# Designing a minibinder against a TfoX C-terminal domain protein

The target was a TfoX C-terminal domain-containing protein from Pseudomonadota, possibly a single domain of it, and the binding site lay mostly on its helices.

Target sequence: MHMLASAGIESEAQLRELGAVAAYAAVQRAGFKPSLNLLWAIEGALSNRHWQDVAHDDRLDLLLALDHFLGHTN

Starting binder, 90 residues: SNPIVDEARRALEAARRLKRERGEESEEAREIIEIMREVLDQMAELGRRIGSSEAASAVAAAGAGVSSPDAIRFVKYYRLFNSLIRILLA

One part of the target's site comprised the loop residue Ser35, with Leu36, Asn37 and Trp40. The other was a hydrophobic patch of Leu60, Leu63 and Leu64, flanked by Arg59 and Asp67. The binder faced these with helices 2 and 4. All structures and binding outcomes here were predicted, and none was tested by experiment.

## Helix 2, opposite the target's Trp40 and Arg59

The first variant placed phenylalanine, glutamine and asparagine in place of the binder's Glu31, Glu38 and Arg79, respectively, and was predicted to be a far looser partner. Glu31 had hydrogen-bonded to the target's Trp40, while Glu38 had formed a salt bridge with Arg59 and rested against Leu60. Losing those polar contacts may have mattered, but no reliable complex emerged to inspect.

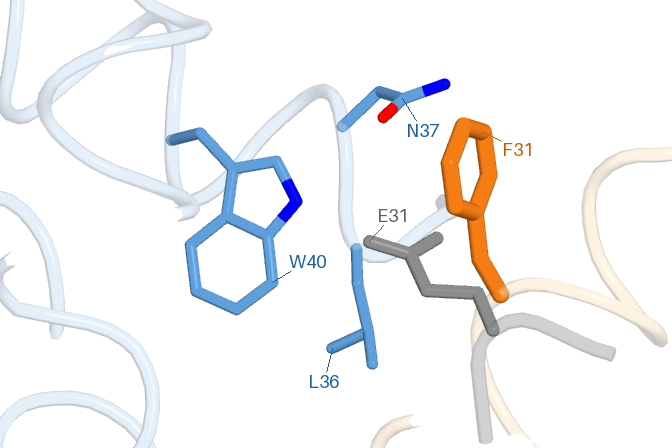
Phenylalanine (orange) in place of the binder's Glu31 (gray), with the target's Leu36, Asn37 and Trp40 (blue). Here and below, any dashes link polar atoms that lie close in one sampled model; the description keeps to bonds found in a majority of the models.

Arginine in place of Ile35, with aspartate in place of Arg86, was expected to leave the binder much less able to bind. Ile35 had packed against the target's Arg59 and Leu63, whereas Arg86 had no lasting contact. The variant's placement was uncertain, but a positive charge plausibly suited neither neighbor of position 35.

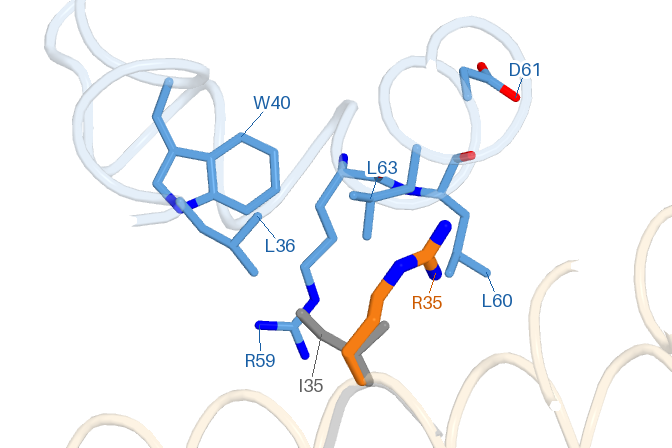
Arginine in place of Ile35, overlaid on the earlier pose, with the target's Arg59 and Leu63.

Against the running best, still the starting design, threonine in place of Glu31 with tyrosines in place of Ile35 and Arg79 ranked far lower for predicted binding. No dependable arrangement was found. Threonine may have been too short to reach the target's Trp40, or tyrosine too bulky for the space beside Leu63.

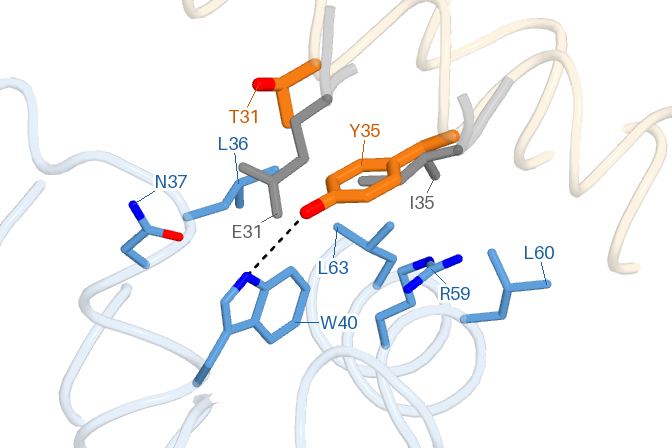
Tyrosine in place of Ile35 and threonine in place of Glu31, with the target's Trp40, Arg59 and Leu63.

## Helices 2 and 4, from the target's Asn37 to Asp67

With tryptophan in place of Glu31, methionine in place of Lys76 and glutamine in place of Ser83, the binder was modelled to bind far worse. Ser83 had hydrogen-bonded to the target's Asp67, and Lys76 had only grazed Leu64. Larger side chains at 31 and 83 may have crowded the interface, though the complex was too uncertain to tell.

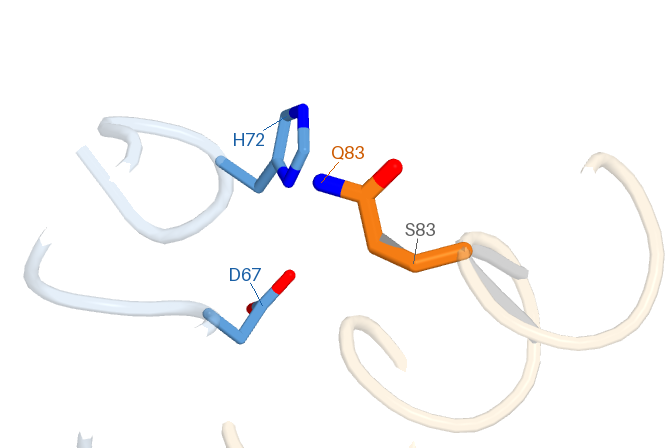
Glutamine in place of Ser83, overlaid on the earlier pose, with the target's Asp67 and His72.

Engineering in arginine in place of Ile35, isoleucine in place of Val39 and lysine in place of Leu80 gave a much looser predicted partner. Leu80 had lain against the target's Leu63 and Leu64, and Val39 had skimmed Leu60. The binder found no convincing seat, perhaps because burying charges against leucines is costly.

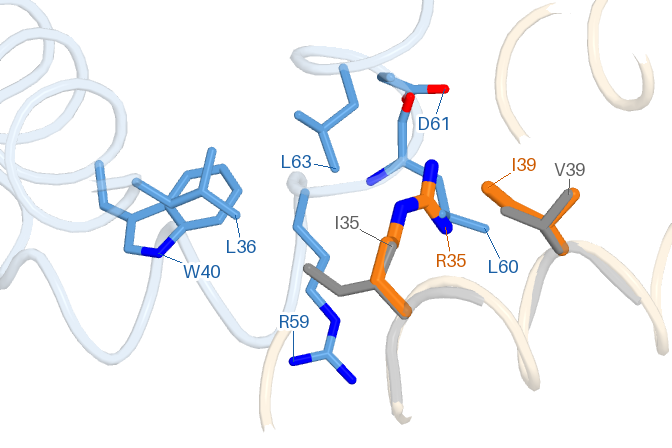
Arginine in place of Ile35 and isoleucine in place of Val39, overlaid on the earlier pose, with the target's Arg59, Leu60 and Leu63.

Leucine in place of Gln42, glutamine in place of Arg79 and asparagine in place of Ser83 were expected to leave the binder less able to bind. Asn83 kept the hydrogen bond to the target's Asp67, while positions 42 and 79 remained marginal. Such similar contacts did not explain the decline.

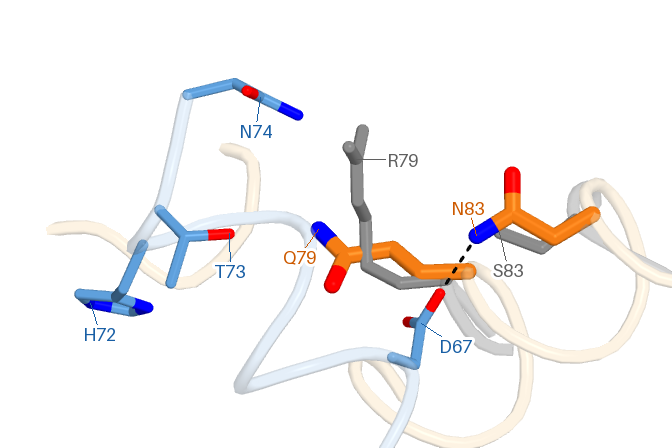
Glutamine in place of Arg79 and asparagine in place of Ser83, with the target's Asp67 and His72.

Benchmarked against the running best, leucine in place of Arg30, glutamine in place of Glu31 and threonine in place of Ser83 ranked higher for predicted binding. Gln31 hydrogen-bonded to the target's Asn37 as well as Trp40, possibly because an amide can both donate and accept. Thr83 retained the bond to Asp67, and Leu30 made no steady contact. No change was isolated, and all three were carried forward.

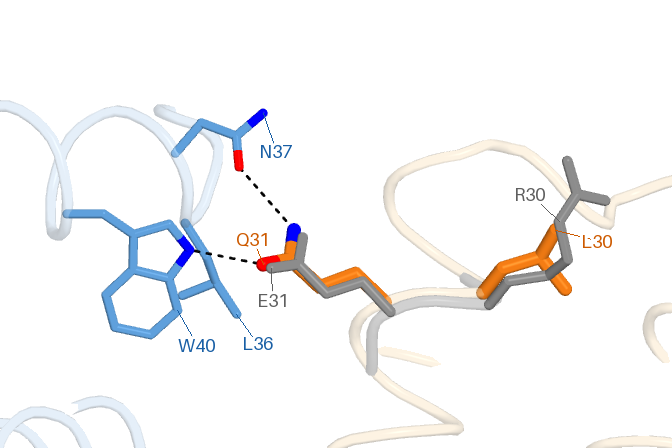
Glutamine in place of Glu31 and leucine in place of Arg30, with the target's Asn37 and Trp40.

## Around the target's Arg59 and Leu60

Next to this new running best, valine in place of Ile32, phenylalanine in place of Glu38 and histidine in place of Tyr77 gave far worse computed binding. Tyr77 had covered the target's Leu60 and Leu64, and Glu38 had paired with Arg59. No trustworthy complex resulted, but the smaller histidine ring and the lost negative charge were both plausible causes.

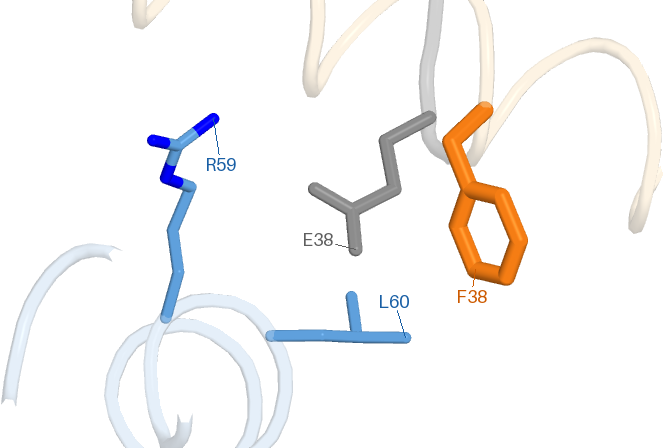
Phenylalanine in place of Glu38, with the target's Arg59 and Leu60.

With leucine in place of Gln31, aspartate in place of Glu34 and serine in place of Ala55, the binder was predicted to be an essentially unchanged partner. Leu31 traded hydrogen bonding for packing against the target's Trp40, and Asp34 formed a salt bridge with Arg59. The binder's Glu28 gained a hydrogen bond to Ser35 and its Ile35 reached Trp40, while Ser55, on helix 3, stayed out of contact. Gains and losses may have cancelled, and the changes were not kept.

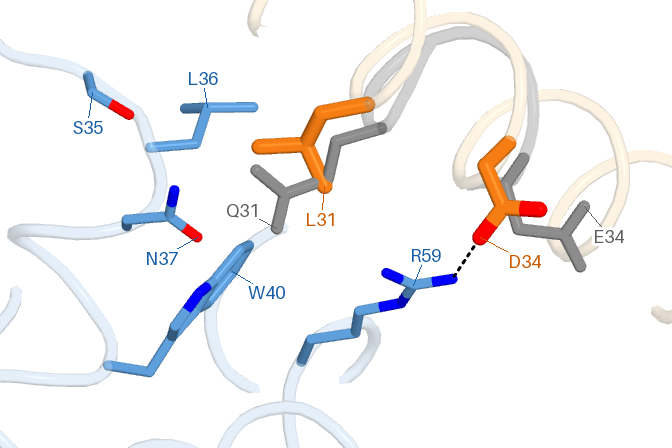
Leucine in place of Gln31 and aspartate in place of Glu34, with the target's Asn37, Trp40 and Arg59.

Tyrosine in place of Glu38 and leucine in place of Arg73 were expected to leave the binder far less able to bind. Tyr38 still lay against the target's Leu60 but lacked the salt bridge to Arg59, and position 73 lost a faint contact with Leu64. The missing charge pair seemed the likelier cause.

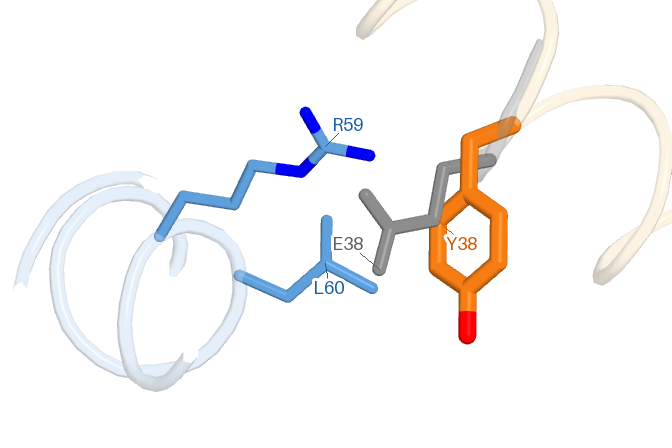
Tyrosine in place of Glu38, with the target's Arg59 and Leu60.

## The ends of the site, at the target's Ser35 and Asp67

Compared with the running best, tyrosines in place of Gln31 and Arg79, with aspartate in place of Glu34, ranked far lower for predicted binding. Asp34 again paired with the target's Arg59. Tyr31 packed against and hydrogen-bonded to Trp40 but lost the bond to Asn37, and the binder's Glu28 let go of Ser35 and the Leu36 backbone. The large ring may have displaced this end of helix 2.

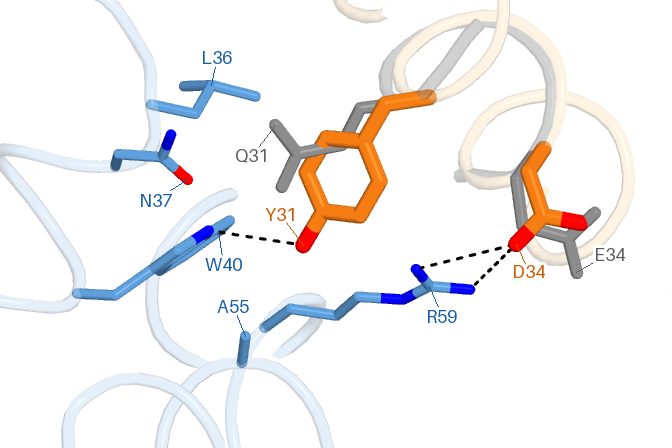
Tyrosine in place of Gln31 and aspartate in place of Glu34, with the target's Asn37, Trp40 and Arg59.

The variant with lysine in place of Tyr77, leucine in place of Arg79 and phenylalanine in place of Thr83 was modelled to bind much worse. It could not be placed with confidence. Helix 4 probably suffered from losing the ring that covered the target's leucines, the hydroxyl that bonded to Asp67, or both.

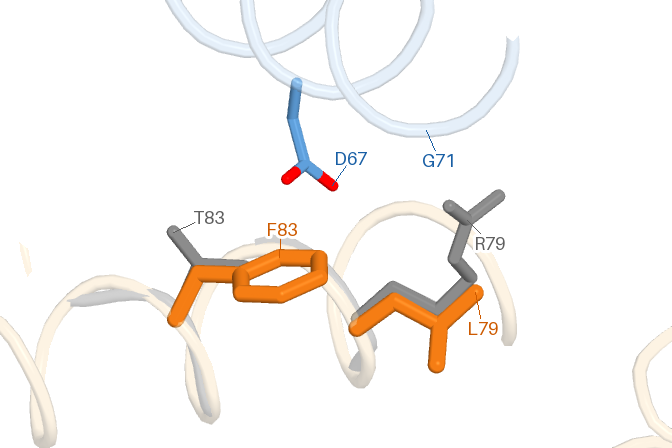
Phenylalanine in place of Thr83 and leucine in place of Arg79, overlaid on the earlier pose, with the target's Asp67 and Gly71.

Alanine in place of Glu28, valine in place of Ile32 and glycine in place of Lys76 made a far looser predicted partner. Ala28 merely brushed the target's Ser35 and lost the hydrogen bond to the Leu36 backbone, which may have loosened this end. The other two positions stayed peripheral, although glycine could also have destabilized helix 4.

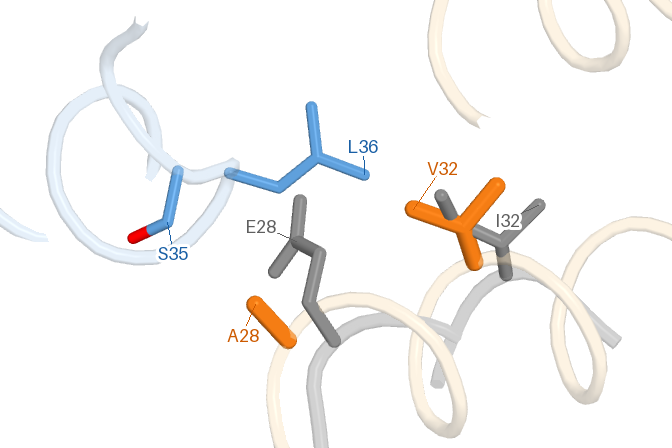
Alanine in place of Glu28 and valine in place of Ile32, with the target's Ser35 and Leu36.

## Along helix 2, from position 28 to 42

Arginine in place of Gln31 and glutamine in place of Glu34 were expected to leave the binder much less able to bind. Arg31 only grazed the target's Asn37, bonding to neither it nor Trp40, and Gln34 lost a slight contact with Arg59. Arginine's long, charged side chain apparently replaced the hydrogen bonds with nothing, whereas leucine had offered packing.

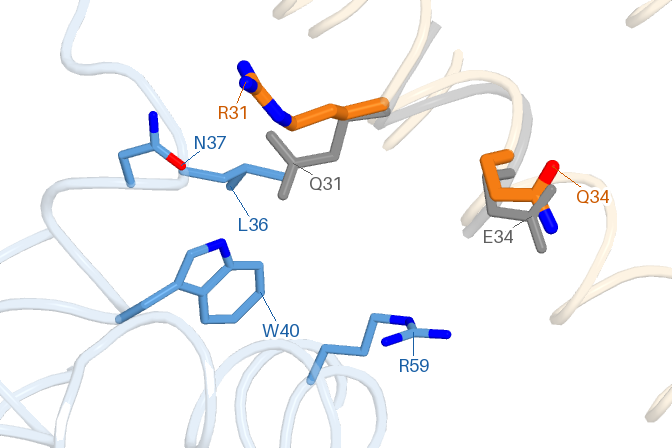
Arginine in place of Gln31 and glutamine in place of Glu34, with the target's Asn37, Trp40 and Arg59.

Benchmarked against the running best, alanine in place of Leu18 with aspartate in place of Glu34 ranked higher for predicted binding. Glu34 had hardly reached the target's Arg59, but the shorter aspartate formed a salt bridge, presumably by positioning its charge better. Ala18, on helix 1, had no steady target contact, though an indirect contribution remained possible. Both changes were carried forward.

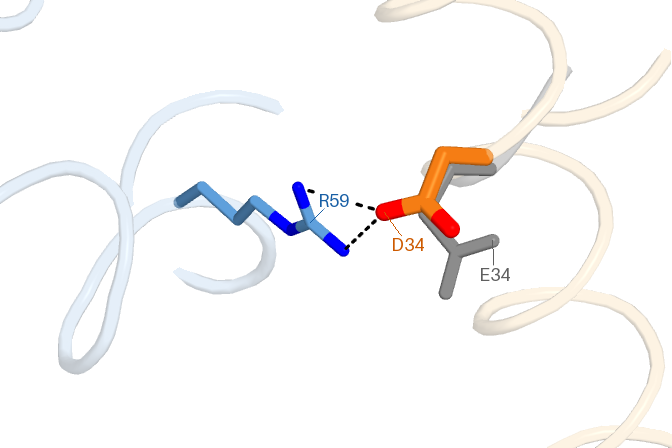
Aspartate in place of Glu34, with the target's Arg59.

Next to that design, aspartate in place of Glu28, tyrosine in place of Gln31 and asparagine in place of Arg79 gave far worse computed binding. Asp28 lost contact with the target, suggesting that reach mattered there. Tyr31 engaged the target's Leu36 and Trp40 but lost the bond to Asn37. Asn79 gave up a salt bridge to Asp67 that Arg79 had formed in the running best.

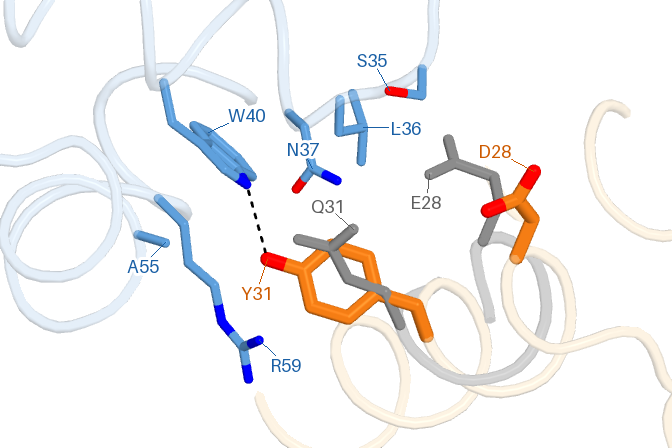
Tyrosine in place of Gln31 and aspartate in place of Glu28, with the target's Ser35, Leu36, Asn37 and Trp40.

With lysine in place of Gln42, alanine in place of Lys76 and glutamate in place of Ile87, the binder was predicted to be a tighter partner. Gln42 had skimmed the target's Leu60, whereas Lys42 packed against it, probably through its hydrocarbon stem. Ala76 still only brushed Leu64, and Glu87 made no lasting contact. All three changes were kept, their separate contributions unknown.

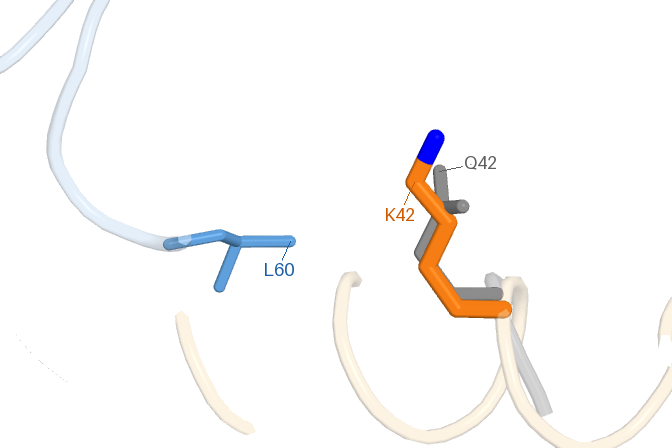
Lysine in place of Gln42, with the target's Leu60.

## The whole interface

That last variant was the best overall, with a confidently modelled interface and far better predicted binding than the start. It carried Ala18, Leu30, Gln31, Asp34, Lys42, Ala76, Thr83 and Glu87.

Final sequence: SNPIVDEARRALEAARRAKRERGEESEEALQIIDIMREVLDKMAELGRRIGSSEAASAVAAAGAGVSSPDAIRFVAYYRLFNTLIRELLA

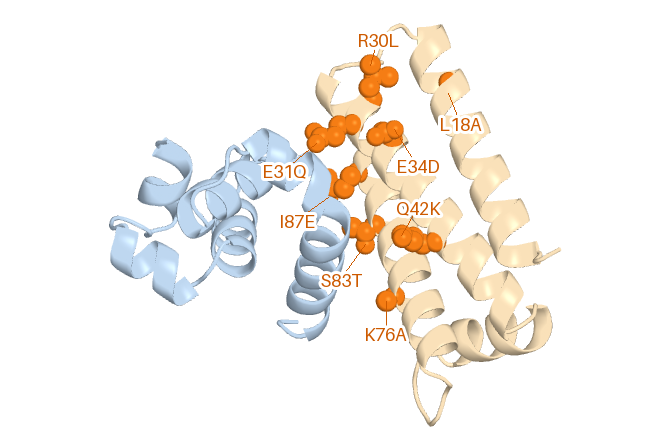
The final complex, with the target pale blue, the binder pale orange and side chains that differ from the start as orange spheres.

On binder helix 2, the predictions favored glutamate at 28 to reach the target's Ser35 and Leu36, and glutamine at 31 to bond with Asn37 and Trp40. Around the target's Arg59 and its neighboring leucines, they favored aspartate at 34, isoleucine at 35, glutamate at 38 and lysine at 42. On helix 4, they favored tyrosine at 77 and leucine at 80 over the leucine patch, with a small hydroxyl side chain at 83 for the target's Asp67.

Because changes always came in groups, the warnings were inferences. The predictions disfavored variants with a shortened residue 28, aromatics or arginine at 31, no acid at 38, bulky residues at 83, or positive charges at the packing positions 35, 77 and 80.